# Side-chain swaps in a nanobody against a DUF7742 protein

The target is a DUF7742 domain-containing protein from Rhodobacterales, possibly one domain of the full protein.

Target sequence: MRPVQLADLEIAARVVAAQPAPARRAMVKLLCDQADMADIYRLGCGLAHPKFGTGTLMSAAMKHPQPVKPATSEPAFLTSLALLCAHLGGITPVDM

Starting nanobody: EVQLVESGGGLVQAGGSLRLSCVASGITLEDRYLAWYRQPPGNERDWVATISSTMTLYADSVKGRFTVSRDNAKNTLYLQMNSLEPEDTATYYCWDYKLKIWGQGTLVTVSS

Co-folded model of the target and the binder:
């Protein structure tokens, strides 16, 4: 994927936090895979991928349903952000 | 030392099929982002196909004709090429996204 900015992490963490807790790790992997595949697509043909975006984590996350409620708990967001950071850093997440 | 070695290239008539192989050593191909590229004679290297653990992508020029796959037990990436056209004539390379490394290439010549 293209270099990750703080705004990428915020948007992606909201999408992950909208998932049931058991599905969050899978969603993290999916978003990162989509961003990486879109980056390779852009490098190959110079175009944004219609389903996966431009190769940024934000653009991949924006292809998923955005939370429409403020019901995402701060713990759910913080846990999801930690899962994203651990995945991107190549480390095992600490139990939160 | 990490190496990618392509094979299976050759001369084939238009409408024919070939299967290319890319054998890896020094790394395990499972869960990696891998791609096929091709360089037609006298032209720039063009993207063909990409595979990850969850999905595959194809250039529009090869969709429906080419299939990328991976055999983790053999540590090998494949490109199945069907309905070959003279425009598919190129040296084909495998590529690892993480390490940014290329194989040596295998030549495919499609005769009319």
């Amino acid at each position: 994927m293209r270099p990750v900015q703080l705004a990428d992490l915020e948007i992606a963490a909201r999408v992950v936090a909208a998932q049931p807790a058991p599905a969050r790790r899978a969603m993290v992997k999916l978003l990162c895979d989509q961003a990486d595949m879109a980056d390779i697509y852009r490098l190959g043909c110079g175009l944004a991928h219609p389903k996966f975006g431009t190769g940024t984590l934000m653009s991949a996350a924006m292809k998923h349903p955005q939370p429409v409620k403020p019901a995402t708990s701060e713990p759910a967001f913080l846990t999801s952000l930690a899962l994203l950071c651990a995945h991107l850093g190549g480390i095992t997440p600490v139990d939160m | 030392e990490v190496q990618l070695v392509e094979s299976g290239g050759g001369l084939v008539q238009a409408g024919g099929s070939l299967r290319l192989s890319c054998v890896a050593s020094g790394i395990t191909l499972e869960d990696r982002y891998l791609a096929w590229y091709r360089q037609p004679p006298g032209n720039e290297r063009d993207w063909v196909a990409t595979i990850s653990s969850t999905m595959t992508l194809y250039a529009d020029s090869v969709k429906g004709r080419f299939t990328v796959s991976r055999d983790n037990a053999k540590n090998t990436l494949y490109l199945q090429m069907n309905s070959l056209e003279p425009e598919d004539t190129a040296t084909y390379y495998c590529w690892d996204y993480k390490l940014k490394i290329w194989g040596q290439g295998t030549l495919v010549t499609v005769s009319s």

The site is largely helical. Target Lys29, Asp33, Asp36 and Asp39 supply charge, while Met37, Ile40 and Tyr41 form a hydrophobic surface, joined by loop residues Met1, His49 and Phe52. Numbering is sequential along each chain, and swaps always refer to the binder. All structures and binding outcomes here are computed rather than measured.

## 1. M55L + T56M + Y97T

With M55L + T56M + Y97T, the binder is predicted to bind worse than the starting design, which is retained. No reliable pose emerges. Originally, binder Met55 rests against target Met37 and Phe52, and binder Tyr97, in CDR3, hydrogen-bonds to target Asp39 and the Met1 backbone. Threonine is probably too short to replace those bonds.

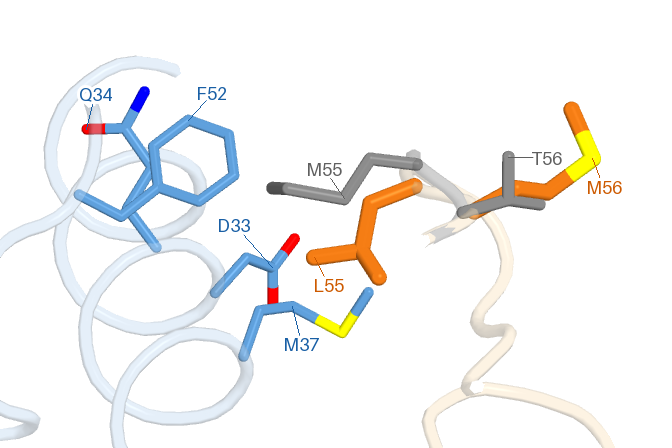
M55L and T56M are overlaid on the earlier pose near target Met37 and Phe52, with old side chains gray, new ones orange and target residues blue. These views use one predicted model apiece and draw its polar contacts as dashes; the text follows the consensus of the predictions, so the two can differ.

## 2. Y33R + L57I

Should the binder carry Y33R + L57I, its predicted affinity rises, and both swaps are kept. In CDR1, arginine replaces tyrosine's hydrogen bonds to target Asp33 and Asp36 with salt bridges, a plausible source of the gain. Binder Ile57, in CDR2, keeps leucine's contacts with target Met37 and Tyr41 but loses His49.

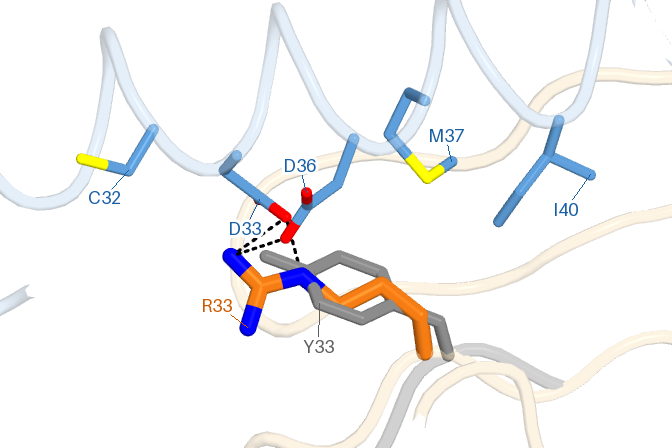
Y33R is shown with target Asp33, Asp36, Met37 and Ile40.

## 3. L34V + S53E

The L34V + S53E candidate outperforms the best design so far in predicted binding and replaces it. Binder Ser53 only grazes target Lys29, whereas the longer, negatively charged glutamate forms a salt bridge with it. This probably matters more than the swap at binder position 34, where neither side chain steadily touches the target.

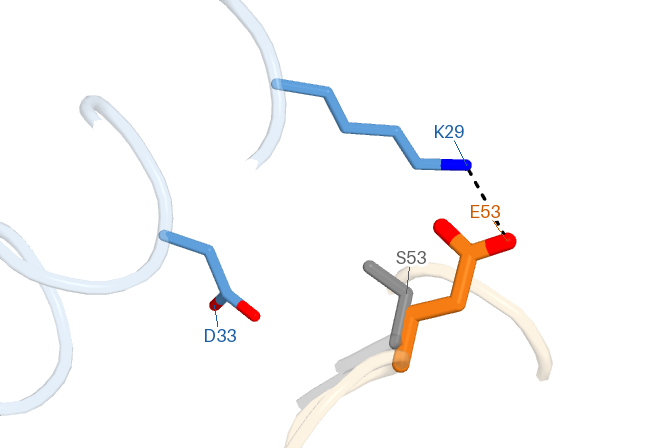
S53E is shown with target Lys29 and Asp33.

## 4. T50I + M55R

When T50I + M55R is introduced, predicted binding is greatly weakened, and the pair is dropped. Binder Thr50 had packed against target Met37 and Ile40, and binder Met55 against Met37 and Phe52. The candidate has no dependable pose, but arginine's charge may suit this nonpolar patch poorly, and isoleucine may crowd it.

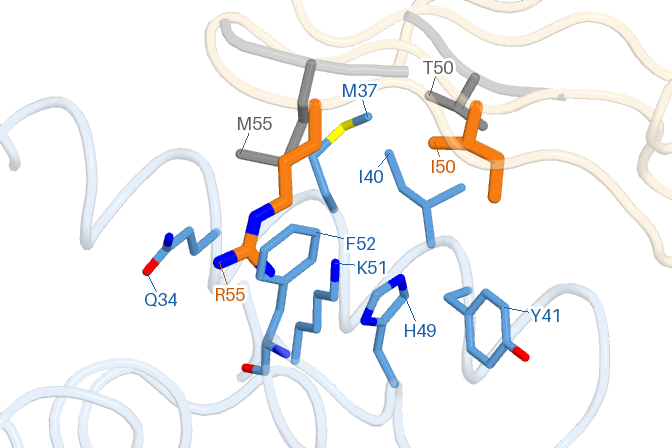
M55R and T50I are overlaid on the earlier pose near target Met37, Ile40 and Phe52.

## 5. E30R + M55V

As for E30R + M55V, the binder is expected to bind better, so both carry forward. Binder Val55 keeps target Met37 and Phe52 while giving up Asp33 and Gln34. Binder Ile57 gains target Ile40, although Tyr97 loses its hydrogen bonds. Binder position 30 makes no steady contact, but arginine there might complement the acidic site from a distance.

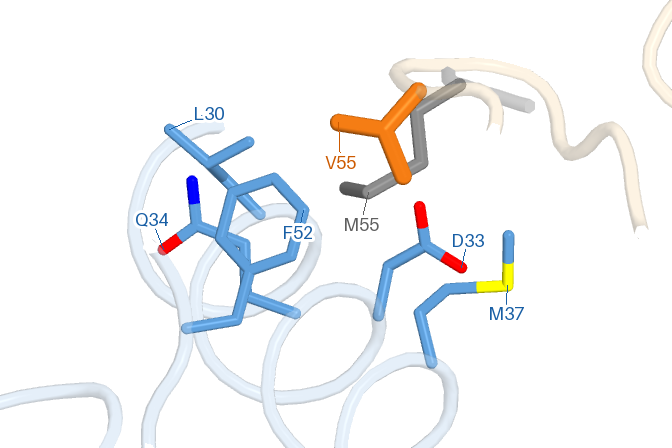
M55V is shown with target Gln34, Met37 and Phe52.

## 6. R30E + R33K

With R30E + R33K, predicted affinity falls sharply, and neither swap is kept. Binder Lys33 still forms salt bridges with target Asp33 and Asp36, and position 30 remains out of contact. Binder Tyr97 regains its hydrogen bonds while a few packing contacts disappear elsewhere. The contacts do not explain so large a loss.

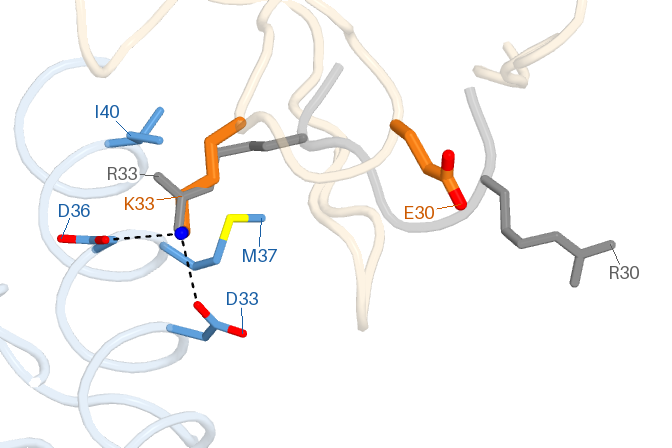
R33K and R30E are shown with target Asp33 and Asp36.

## 7. I57K + Y58R

The I57K + Y58R candidate falls far below the best design so far in predicted binding and is discarded. By now, binder Ile57 nestles among target Met37, Ile40, Tyr41, His49 and Phe52, while binder Tyr58 only brushes Tyr41. No trustworthy pose results, perhaps because burying lysine's charge in this hydrophobic cluster is costly.

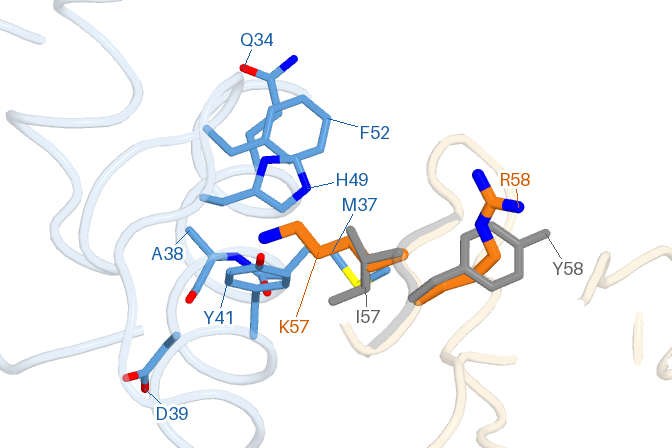
I57K and Y58R are overlaid on the earlier pose near target Met37, Tyr41, His49 and Phe52.

## 8. T50W + E53Q + A59I

Introducing T50W + E53Q + A59I greatly weakens modelled binding, and the set is rejected. The pose becomes uncertain. Tryptophan may not fit where binder Thr50 meets target Met37 and Ile40, and neutral glutamine cannot keep the salt bridge to target Lys29. Binder Ala59 had hardly touched target Cys45.

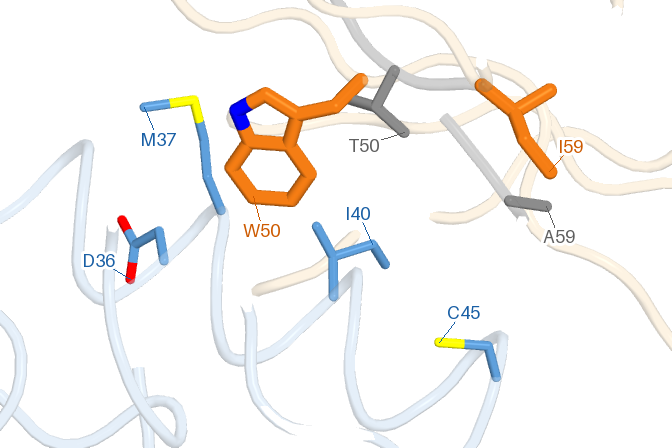
T50W and A59I are shown with target Met37, Ile40 and Cys45.

## 9. T50D + Y58K

With T50D + Y58K, the binder is predicted to bind far worse, so both swaps are dropped. No reliable pose is found. Aspartate would press a charge against target Met37 and Ile40, a likely penalty, although a contribution from the peripheral binder position 58 cannot be excluded.

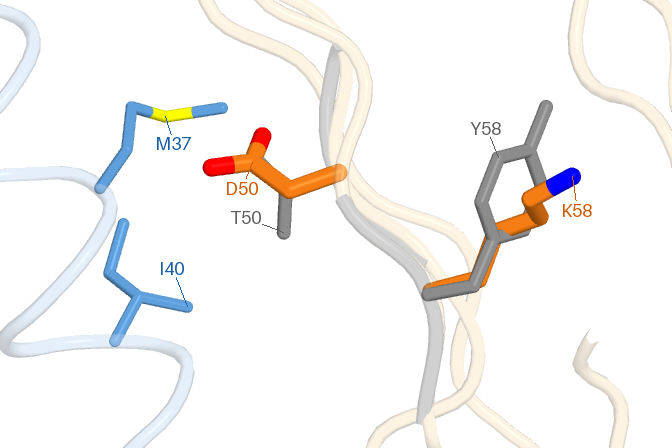
T50D and Y58K are overlaid on the earlier pose near target Met37 and Ile40.

## 10. T50V + T54V + V55I

Should the binder carry T50V + T54V + V55I, its computed affinity rises, and all three are adopted. Binder Val50 meets target Met37 and Ile40 as threonine did, with a methyl replacing the hydroxyl. Binder Ile55 adds target Gln34 to Met37 and Phe52. Binder Val54 forfeits a hydrogen bond to target Asp33, while Tyr97 recovers its bond to the Met1 backbone. Better nonpolar packing may outweigh the loss.

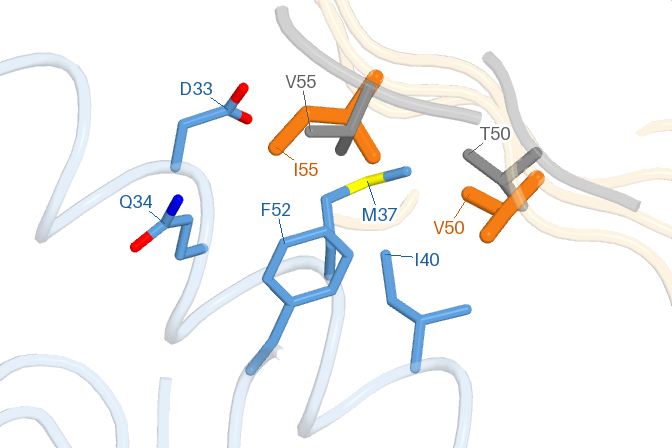
V55I and T50V are shown with target Gln34, Met37, Ile40 and Phe52.

## 11. R33H + I51S

The R33H + I51S candidate underperforms the best design so far in predicted binding and is set aside. Binder His33 hydrogen-bonds to target Asp33 and Asp36 but lacks arginine's salt bridges and its contact with Ile40. Losing the charge is a plausible cause. Binder position 51 only skims target Met37 in either form.

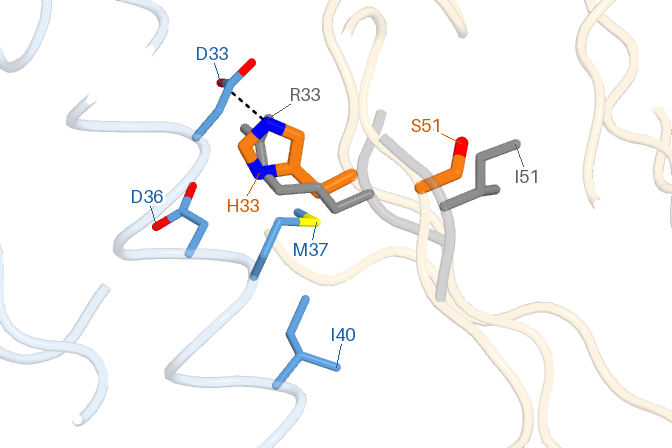
R33H and I51S are shown with target Asp33, Asp36 and Met37.

## 12. I57A + Y97L

When I57A + Y97L is introduced, predicted binding is much weaker, and neither is retained. The candidate has no dependable pose. Alanine probably leaves a gap beside target Met37, Tyr41, His49 and Phe52, and leucine has no hydroxyl to replace the hydrogen bonding of binder Tyr97.

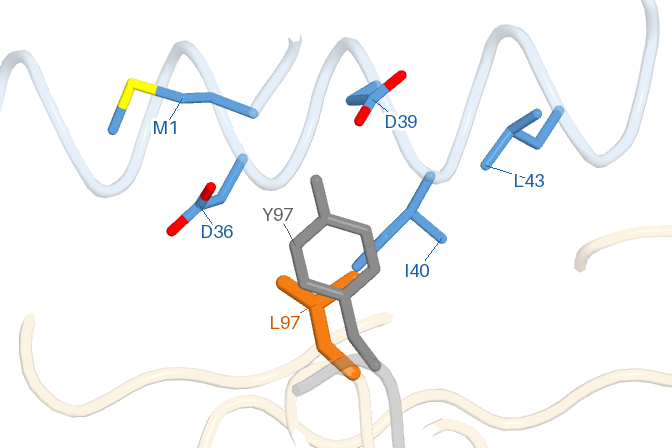
Y97L is shown with target Met1, Asp36, Asp39 and Ile40.

## 13. I57D + Y97S

As for I57D + Y97S, the binder is expected to bind far worse, and the pair is discarded. The pose is again unresolved. Aspartate brings charge into the cluster around target Tyr41 and Phe52. Serine keeps a hydroxyl but probably cannot reach target Met1 and Asp39 or cover Ile40 as tyrosine does.

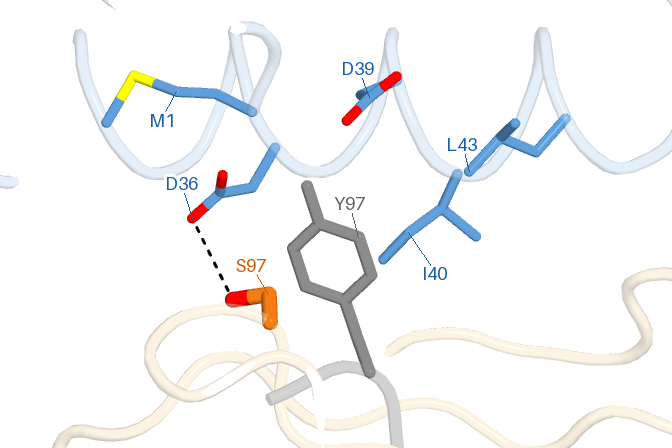
Y97S is shown with target Met1, Asp39 and Ile40.

## 14. V54H + I57Y

With V54H + I57Y, predicted affinity drops steeply, so the best design so far stands. No credible pose forms. Binder Val54 had little contact with target Asp33, whereas binder Ile57 fitted among Met37, Tyr41, His49 and Phe52, where a tyrosine ring may be too bulky.

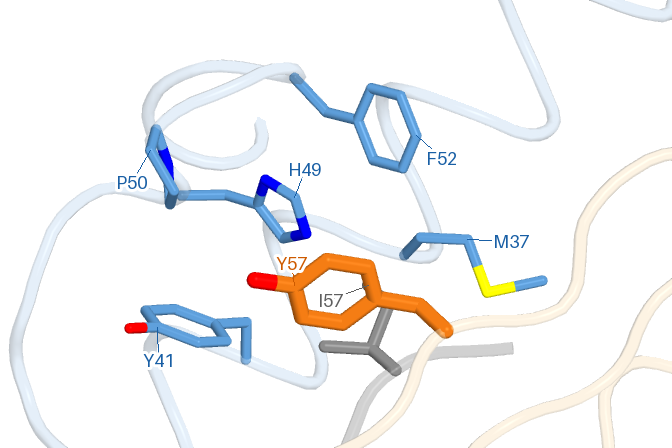
I57Y is shown with target Met37, Tyr41, His49 and Phe52.

## 15. R33K + V50T + I55V

The R33K + V50T + I55V candidate trails far behind in predicted binding and is rejected. Binder Lys33 keeps both salt bridges and Thr50 keeps its packing, while Val55 loses target Gln34 and Tyr97 no longer packs against target Asp39. These small changes hardly explain the drop. Both lysine-bearing candidates at position 33 fare poorly, hinting that arginine's broader hydrogen-bonding group matters, though neither isolates it.

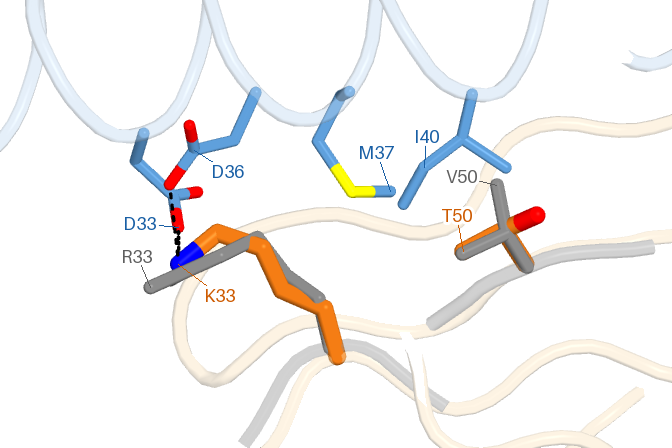
R33K and V50T are shown with target Asp33, Asp36, Met37 and Ile40.

## 16. T56Y + Y97L

Introducing T56Y + Y97L severely weakens modelled binding, and the pair is dropped. No reliable pose remains. Binder Thr56 had no steady target contact, so suspicion falls on losing the Tyr97 ring and its hydrogen bonds to target Met1 and Asp39.

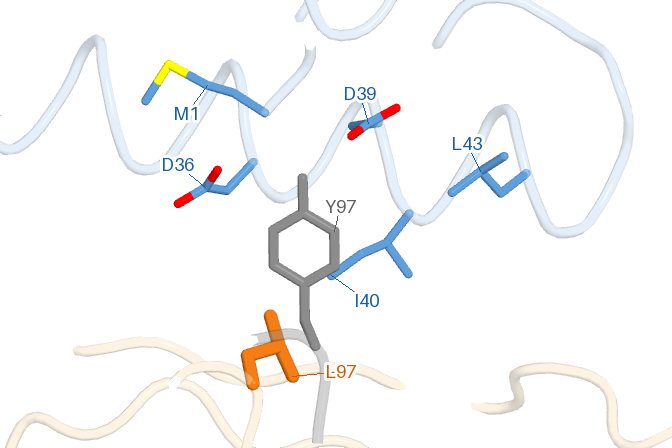
Y97L is shown with target Met1, Asp36, Asp39 and Ile40.

## The best design and what the predictions favor

Candidate 10 is the best overall, with a confidently modelled interface and far better predicted binding than the start. It carries E30R + Y33R + L34V + T50V + S53E + T54V + M55I + L57I.

Final sequence: EVQLVESGGGLVQAGGSLRLSCVASGITLRDRRVAWYRQPPGNERDWVAVISEVITIYADSVKGRFTVSRDNAKNTLYLQMNSLEPEDTATYYCWDYKLKIWGQGTLVTVSS

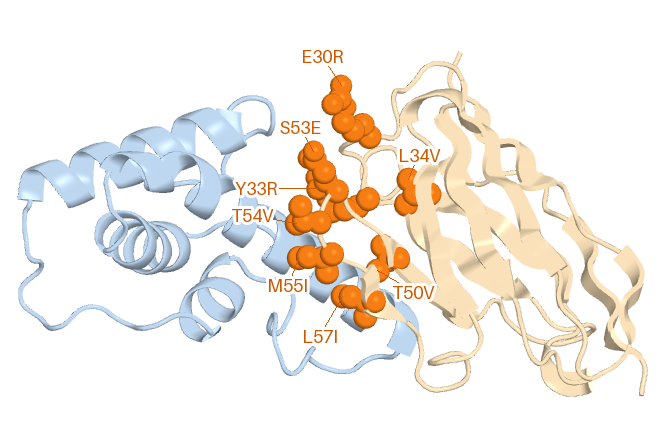
The final complex shows the target in pale blue and the binder in pale orange, with side chains that differ from the start as orange spheres.

Because swaps always come in groups, preferences at single positions are inferences. The predictions favor complementary charges at the edge of the site: binder Arg33 against target Asp33 and Asp36, and binder Glu53 against target Lys29. At the center they favor moderately sized, branched hydrophobic side chains, with binder Val50, Ile55 and Ile57 surrounding target Met37 and reaching Ile40, Tyr41 and Phe52.

Binder Tyr97 appears worth preserving for its packing and its hydrogen bonds to target Met1 and Asp39. The unchanged binder residues Trp47, Ser52 and Trp95 add contacts with target Tyr41, Asp33 and Ile40, respectively. The predictions disfavor charge at binder positions 50, 55 and 57, large rings at 50 and 57, alanine at 57, lysine or histidine at 33, and smaller side chains at 97.